Biochemist: How does a minibinder hold on to a surface where aromatic and aliphatic side chains lie among lysines and glutamates? It has to cover the greasy parts while accommodating charges of both signs. The target here is an Rrf2 family protein, a putative transcriptional regulator from Synergistota.

The target sequence: MAINQKCQYALRALYELSLHYPSGPVKIAHIAHSQGIPKKFLEGILGLLKSLGYVKSHRGKDGGYSLAKPPGQISVGEVIRGVQGPFSPVECIIGEDHCQLKGRCSFRPLWERAKAALEEVYDHTTFQDLLDQDKTPTEGERLESKGGSSDEPD

The starting binder: DDYFDDWDADEWMMFFWMFFEDYMGNRITRKMKKSLRKYFKEFKKNAKKGQYEELMRKYMYAFAKDNGLDPEEFVKGFDKYMKEMAKLEKDHDD

Here is the predicted structure of the unmutated complex.
């Protein structure tokens, strides 16, 4: 099962907010621009992330969004489950619809090992880990806005 | 005023896709994707400014019928999704 579009946008939004943590709030327009997320969808996605407890909103002229907790305390796996639900390489091991072979499927142990591998990767990757692997300077230098080359079709 | 005002056909199609992924989870089949591409072609061809929401509902009803989903429950689910996203968008302004 692929990570769906809503979830991909949610992960990108959280990544951008992680880059700015613990600094002040980040404007929606900046998140949209930097991460290539259509602003109309980002507004709803940030509301969802707020309801799940990952972000908080700040009112006023200098407002925007910030992470509700440190990026080291947010795993990629928990965000995927919160936004789109459980993940698996195949449907037959996670849904109520089960394999038509009724447990005689020779591939089921393989699929379950693949699912466990996905869980291992996602659940042990935090947003702080993503920042550390990127090694991009976030303090002391002007942040570069690459979202100026947005690819949204209009 | 309204979150969905000024949406174009492509934005409506992407929004529907996001709803469909949410509604079906991992149950989306290749046949459903092929059927949906046909409806998206017709939607983009026939959609007129100011009529996108109603036309999308009409095509969603037909799509659900063609793909073994309950059309009334499917469209009701979309309406609920629209209300929730509009509510979440208003909450971001707090």
């Amino acid at each position: 099962m692929a990570i769906n579009q809503k979830c991909q946008y949610a992960l990108r939004a959280l990544y951008e907010l992680s880059l700015h943590y613990p600094s002040g709030p980040v404007k929606i327009a900046h998140i949209a621009h930097s991460q290539g997320i259509p602003k109309k969808f980002l507004e709803g996605i940030l509301g969802l992330l707020k309801s799940l407890g990952y972000v908080k909103s700040h009112r006023g002229k200098d407002g925007g969004y910030s992470l509700a907790k440190p990026p080291g305390q947010i795993s990629v796996g928990e965000v995927i489950r919160g936004v789109q639900g459980p993940f698996s390489p195949v449907e037959c091991i996670i849904g109520e619809d089960h394999c038509q072979l009724k447990g005689r499927c020779s591939f089921r142990p393989l699929w379950e090992r693949a699912k466990a591998a996905l869980e291992e990767v996602y659940d042990h990757t935090t947003f702080q880990d993503l920042l550390d692997q990127d090694k991009t300077p976030t303090e002391g230098e002007r942040l570069e806005s690459k979202g100026g080359s947005s690819d949204e079709p209009d | 005023d309204d979150y969905f005002d000024d949406w174009d056909a492509d934005e409506w199609m992407m929004f529907f896709w996001m709803f469909f992924e949410d509604y079906m989870g991992n149950r989306i089949t290749r046949k459903m994707k092929k059927s949906l591409r046909k409806y998206f072609k017709e939607f983009k061809k026939n959609a007129k400014k100011g009529q996108y929401e109603e036309l999308m509902r009409k095509y969603m009803y037909a799509f659900a019928k063609d793909n073994g989903l309950d059309p009334e429950e499917f469209v009701k689910g979309f309406d609920k999704y629209m209300k929730e996203m509009a509510k979440l968008e208003k909450d971001h302004d707090d």

Structural biologist: The structures and the effects on binding are all computed rather than measured, so they may be mistaken. Each mutant is compared with the incumbent, the best design so far.

Biochemist: What does L88V do, in the binder's fourth helix?

Structural biologist: It is computed to be neutral. Leucine rests against target G47 and L48, while the shorter valine meets target G44 and G47. Elsewhere, binder D93 gains a salt bridge to target K39, and binder H92 loses contact with target E43. The incumbent keeps leucine.

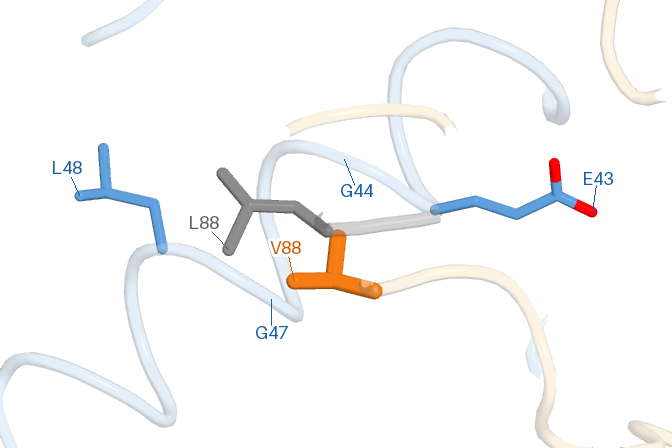
Binder L88V beside target E43, G44, G47 and L48, with the old side chain gray, the new one orange and target residues blue. Throughout, dashed lines are the polar contacts of just the one model drawn; the description keeps to bonds found in a majority of the models.

Biochemist: And E21L, in the first helix?

Structural biologist: That mutant is predicted to bind worse. The glutamate lies against target N4 and hydrogen-bonds to the backbone of target Q5. Leucine cannot make that bond, which may be why the mutant has no reliable placement.

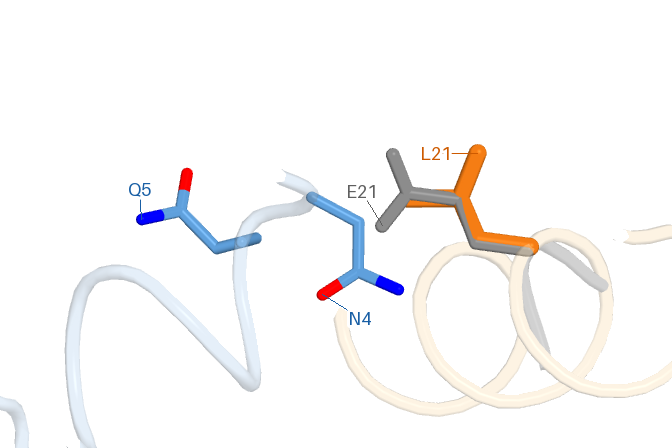
E21L overlaid on the earlier pose, near target N4 and Q5.

Biochemist: What about W7R+L88V?

Structural biologist: The calculation disfavors the pair. Binder W7, in the loop before the first helix, normally covers target K40 and F41, and L88 meets target G47 and L48. The mutant's pose is uncertain. Since L88V alone is neutral, I suspect the arginine, which replaces a ring with a positive charge beside a lysine.

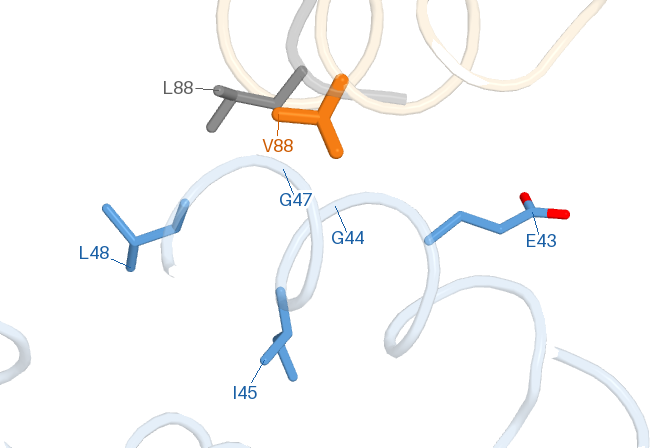
L88V from the double mutant, overlaid on the earlier pose near target G44, G47 and L48.

Biochemist: How does Y3F+W7F fare?

Structural biologist: It is predicted to bind about as well, and is not adopted. Binder F7 preserves the packing against target K40 and F41. Binder F3 lacks tyrosine's hydroxyl and only grazes K40, losing the hydrogen bond to its backbone, while binder L88 picks up target G44.

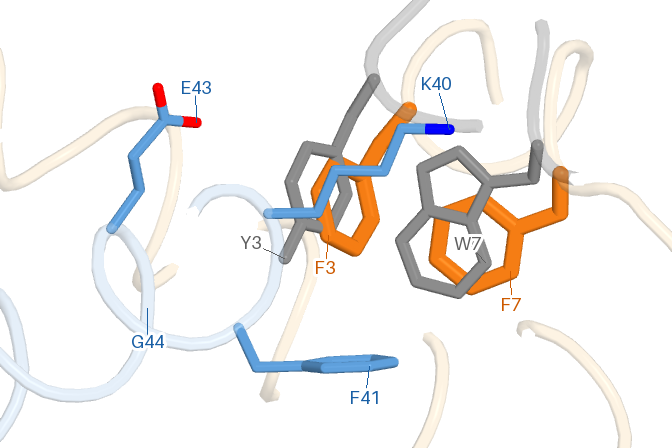
Y3F+W7F with target K40, F41, E43 and G44.

Biochemist: What happens with D22A?

Structural biologist: It is computed to be unfavorable. This first-helix aspartate forms a salt bridge with target K6. Alanine offers the lysine no partner, a plausible reason why no convincing complex emerges.

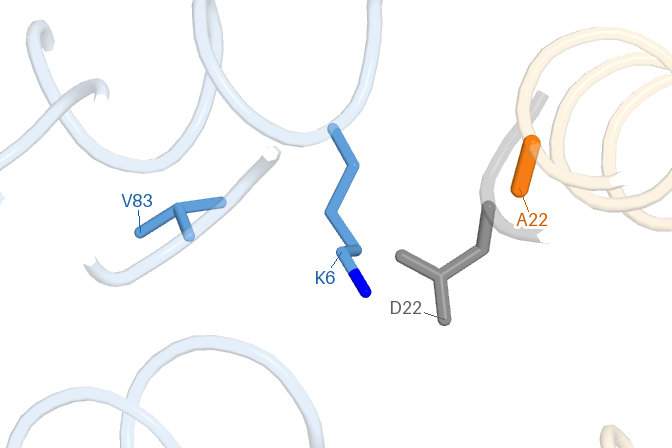
D22A with target K6 and V83.

Biochemist: And E21R?

Structural biologist: It is disfavored by the calculation. With no dependable pose, I can only infer that a long, positive side chain cannot replace glutamate against target N4 or accept a hydrogen bond from the Q5 backbone.

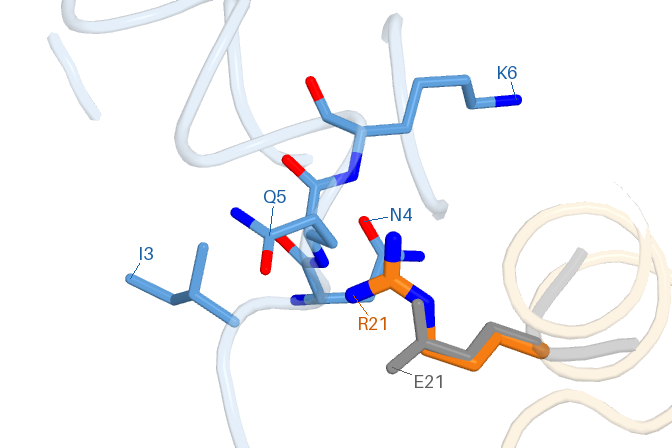
E21R superimposed on the earlier pose, beside target N4, Q5 and K6.

Biochemist: What of E21N+D93L?

Structural biologist: This mutant is predicted to bind worse, and its position is unresolved. Asparagine is polar but may be too short to reach the target's Q5 backbone. Binder D93, in the tail, only skims target R59, though the effects of the two mutations cannot be separated.

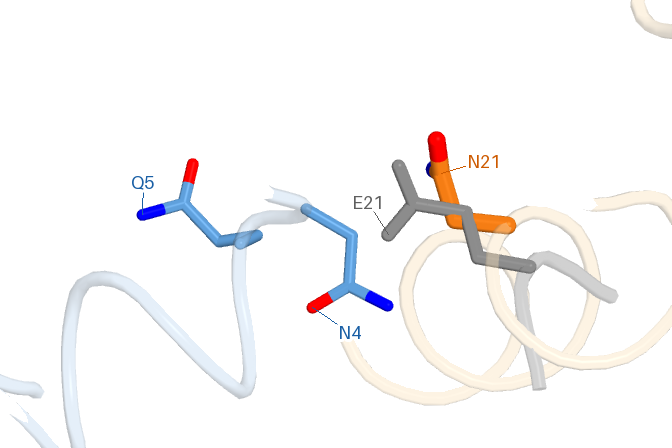
E21N with target N4 and Q5.

Biochemist: How about M18W, in the first helix?

Structural biologist: The calculation is indifferent, so methionine stays. Methionine touches target F41, whereas tryptophan spreads over target Q5, K6, Y9, F41 and I45 and hydrogen-bonds to Q5. However, binder E21 loses its hold on target N4 and Q5, so the gains and losses may cancel.

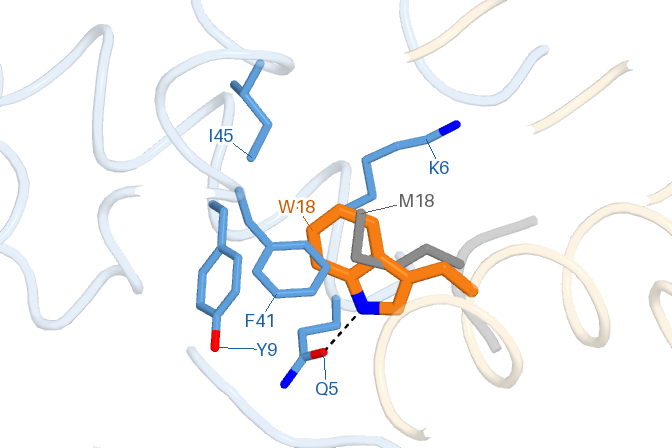
M18W among target Q5, K6, Y9, F41 and I45.

Biochemist: And D94E, at the binder's C terminus?

Structural biologist: Predicted binding is essentially unchanged. The aspartate's backbone hydrogen-bonds to target R59, while glutamate merely brushes it. That bond at the chain's end seems to count for little.

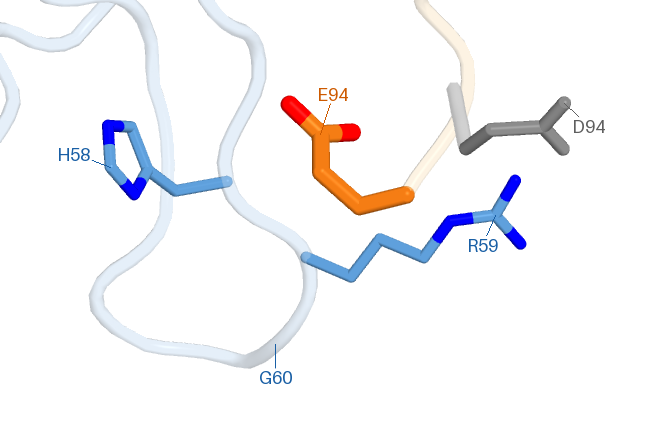
D94E near target H58, R59 and G60, with the old binder laid onto the new pose.

Biochemist: What does N26F do?

Structural biologist: It is computed to be unfavorable. In the loop after the first helix, asparagine nestles against target M1, E91 and I94. A bulky ring may not fit there, but the mutant gives no trustworthy structure to confirm it.

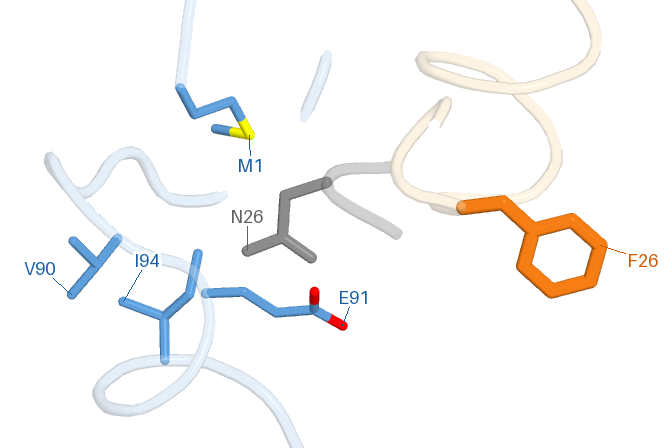
N26F overlaid on the earlier pose, with target M1, V90, E91 and I94.

Biochemist: And D22H?

Structural biologist: The calculation disfavors it, and finds no settled pose. Histidine can hydrogen-bond but, like alanine, lacks the negative charge that pairs with target K6. That suggests the charge is what matters.

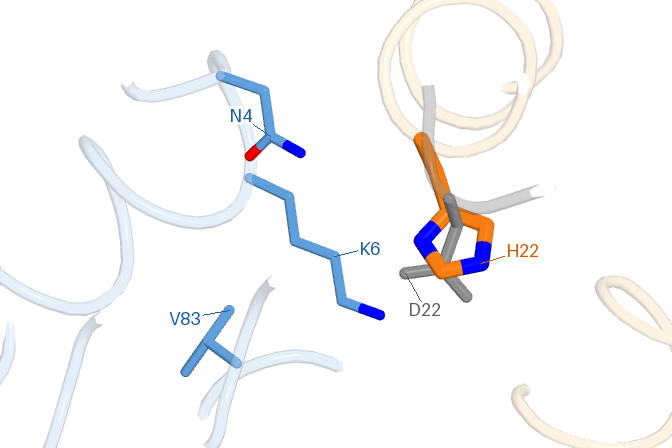
D22H with target N4, K6 and V83.

Biochemist: What about M14L, in the first helix?

Structural biologist: It is favored by the calculation and becomes the incumbent. Both side chains lie against target F41, and binder L88 gains contact with target G44. The less flexible leucine may pay a smaller price for settling on the ring, though the contacts alone explain little.

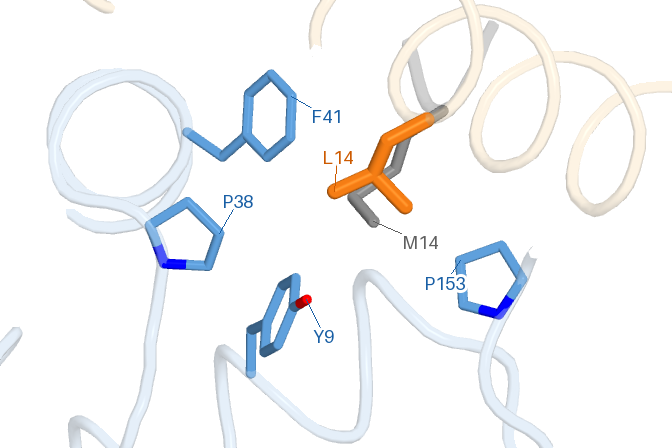
M14L with target Y9, P38 and F41.

Biochemist: On that background, how does N26R fare?

Structural biologist: It is predicted to bind worse. In this incumbent the asparagine touches target M1, and arginine reaches target E91 as well, so the contacts don't account for the result. As with phenylalanine, size may be the trouble.

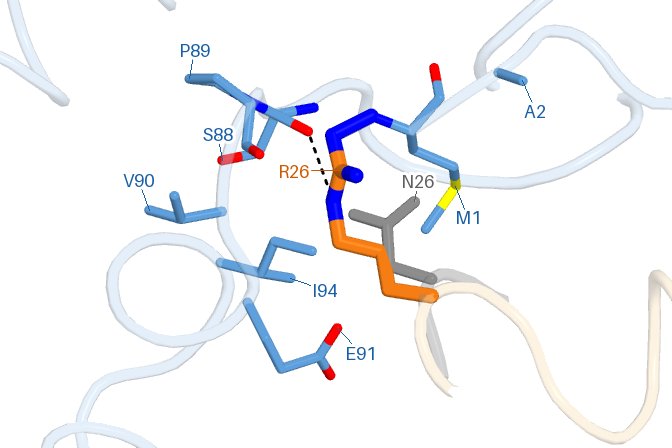
N26R near target M1, V90, E91 and I94.

Biochemist: And D94E, now alongside M14L?

Structural biologist: Again it is computed to be neutral. The backbone hydrogen bond to target R59 gives way to a glancing contact, and aspartate is retained.

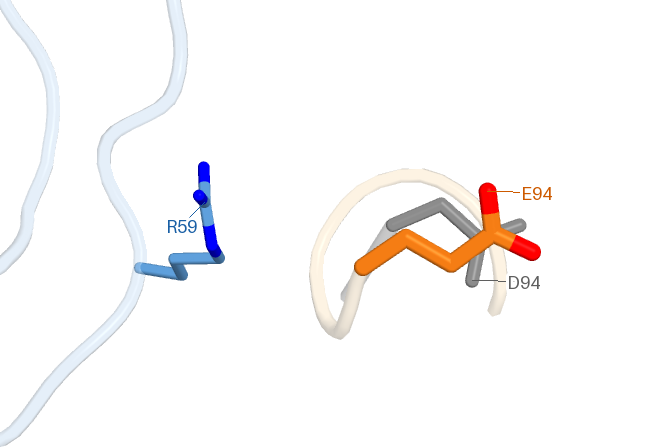
D94E beside target R59.

Biochemist: What does Y3F do as a single mutation?

Structural biologist: Predicted binding hardly moves, and tyrosine remains. The hydrogen bond to the target's K40 backbone disappears, leaving faint contact with K40 and E43. The hydroxyl appears dispensable.

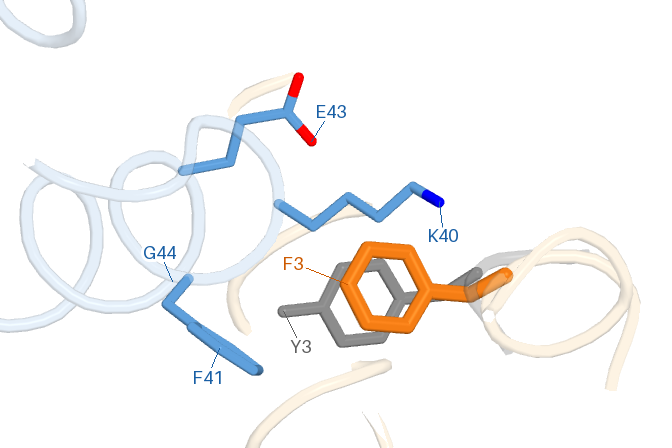
Y3F with target K40, F41, E43 and G44.

Biochemist: How about E89A, in the fourth helix?

Structural biologist: That mutant is predicted to bind far better and takes over as incumbent. Binder E89 presses against target E43, putting like charges close together. Alanine keeps the contact without the charge, so relief of repulsion is the likely explanation. The gain comes even though binder H92 loses contact with target I28.

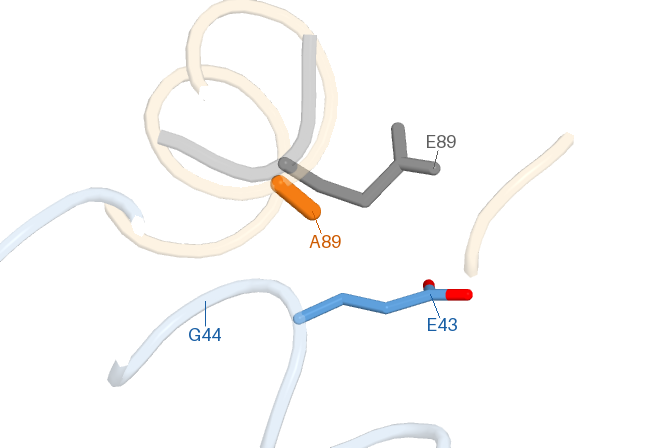
E89A with target E43 and G44.

Biochemist: With M14L+E89A in place, what does E21I do?

Structural biologist: It is strongly disfavored by the calculation, with no credible pose. Isoleucine cannot reproduce glutamate's hydrogen bond to the target's Q5 backbone, next to N4. Taken with leucine, arginine and asparagine, this suggests the position needs both glutamate's reach and its ability to accept that bond.

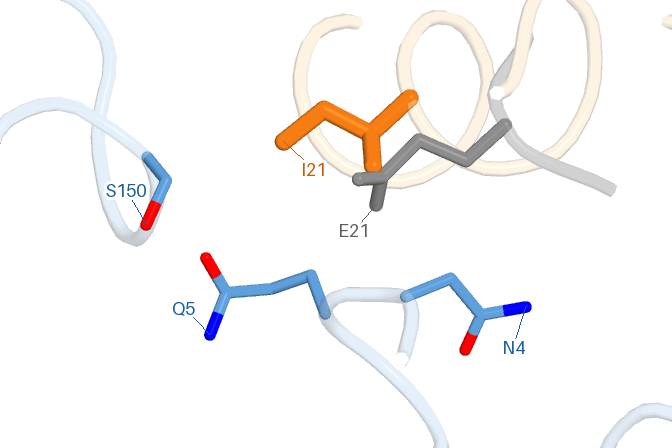
E21I with target N4, Q5 and S150.

Biochemist: And W7F+D22E?

Structural biologist: The pair is computed to be favorable and is carried forward. Binder F7 still covers target K40 and F41. Binder E22 keeps the salt bridge to target K6 and also packs along it, giving up aspartate's hydrogen bond to target N4 in the previous incumbent. Binder E11 trades its packing and salt bridge with target K40 for contact with F41, binder D6 loses its backbone hydrogen bond to K40, and binder H92 gains target L46. Neither mutation appears alone, so neither can take the credit.

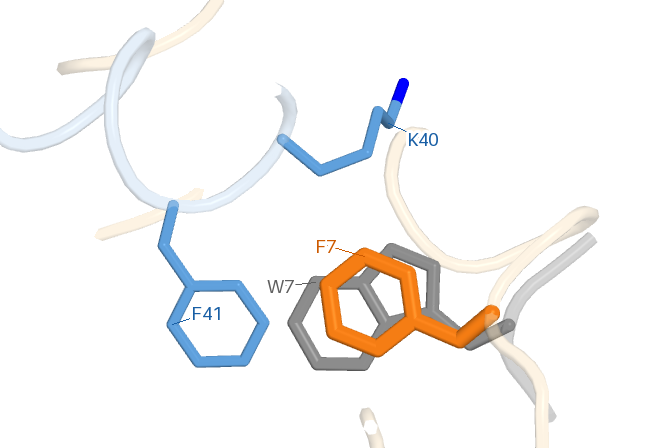
W7F with target K40 and F41.

Biochemist: Which design comes out best overall?

Structural biologist: The one carrying W7F+M14L+D22E+E89A. It is predicted to bind far better than the starting binder, and its interface is modelled with confidence.

Its sequence: DDYFDDFDADEWMLFFWMFFEEYMGNRITRKMKKSLRKYFKEFKKNAKKGQYEELMRKYMYAFAKDNGLDPEEFVKGFDKYMKEMAKLAKDHDD

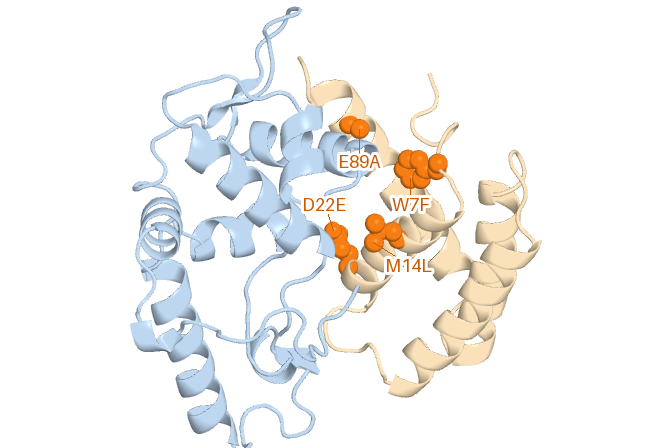
The whole final complex, with the target pale blue, the binder pale orange and the side chains that differ from the start as orange spheres.

Biochemist: So what does this target want from a binder?

Structural biologist: The predictions favor a nonpolar cluster around target F41, built from binder F7, L14, F15 and M18. Position 7 accommodates tryptophan or phenylalanine, and position 14 prefers leucine to methionine. Beside that cluster they favor acidic anchors: glutamate at binder 21 for the target's Q5 backbone, and a carboxylate at binder 22 for target K6. Binder 26 does best with the compact asparagine.

On the fourth helix, binder M85 and L88 cover the target's G44, G47 and L48, while binder D91 and H92 make backbone hydrogen bonds to target K50. The largest predicted gain comes from a small, uncharged residue at binder 89, facing target E43.

The predictions argue against an acid at that position, against replacing binder E21, against removing the charge at 22, against bulk at 26, and probably against arginine at 7. Extra contacts alone, as with tryptophan at binder 18, need not improve predicted binding when an existing anchor is lost in exchange.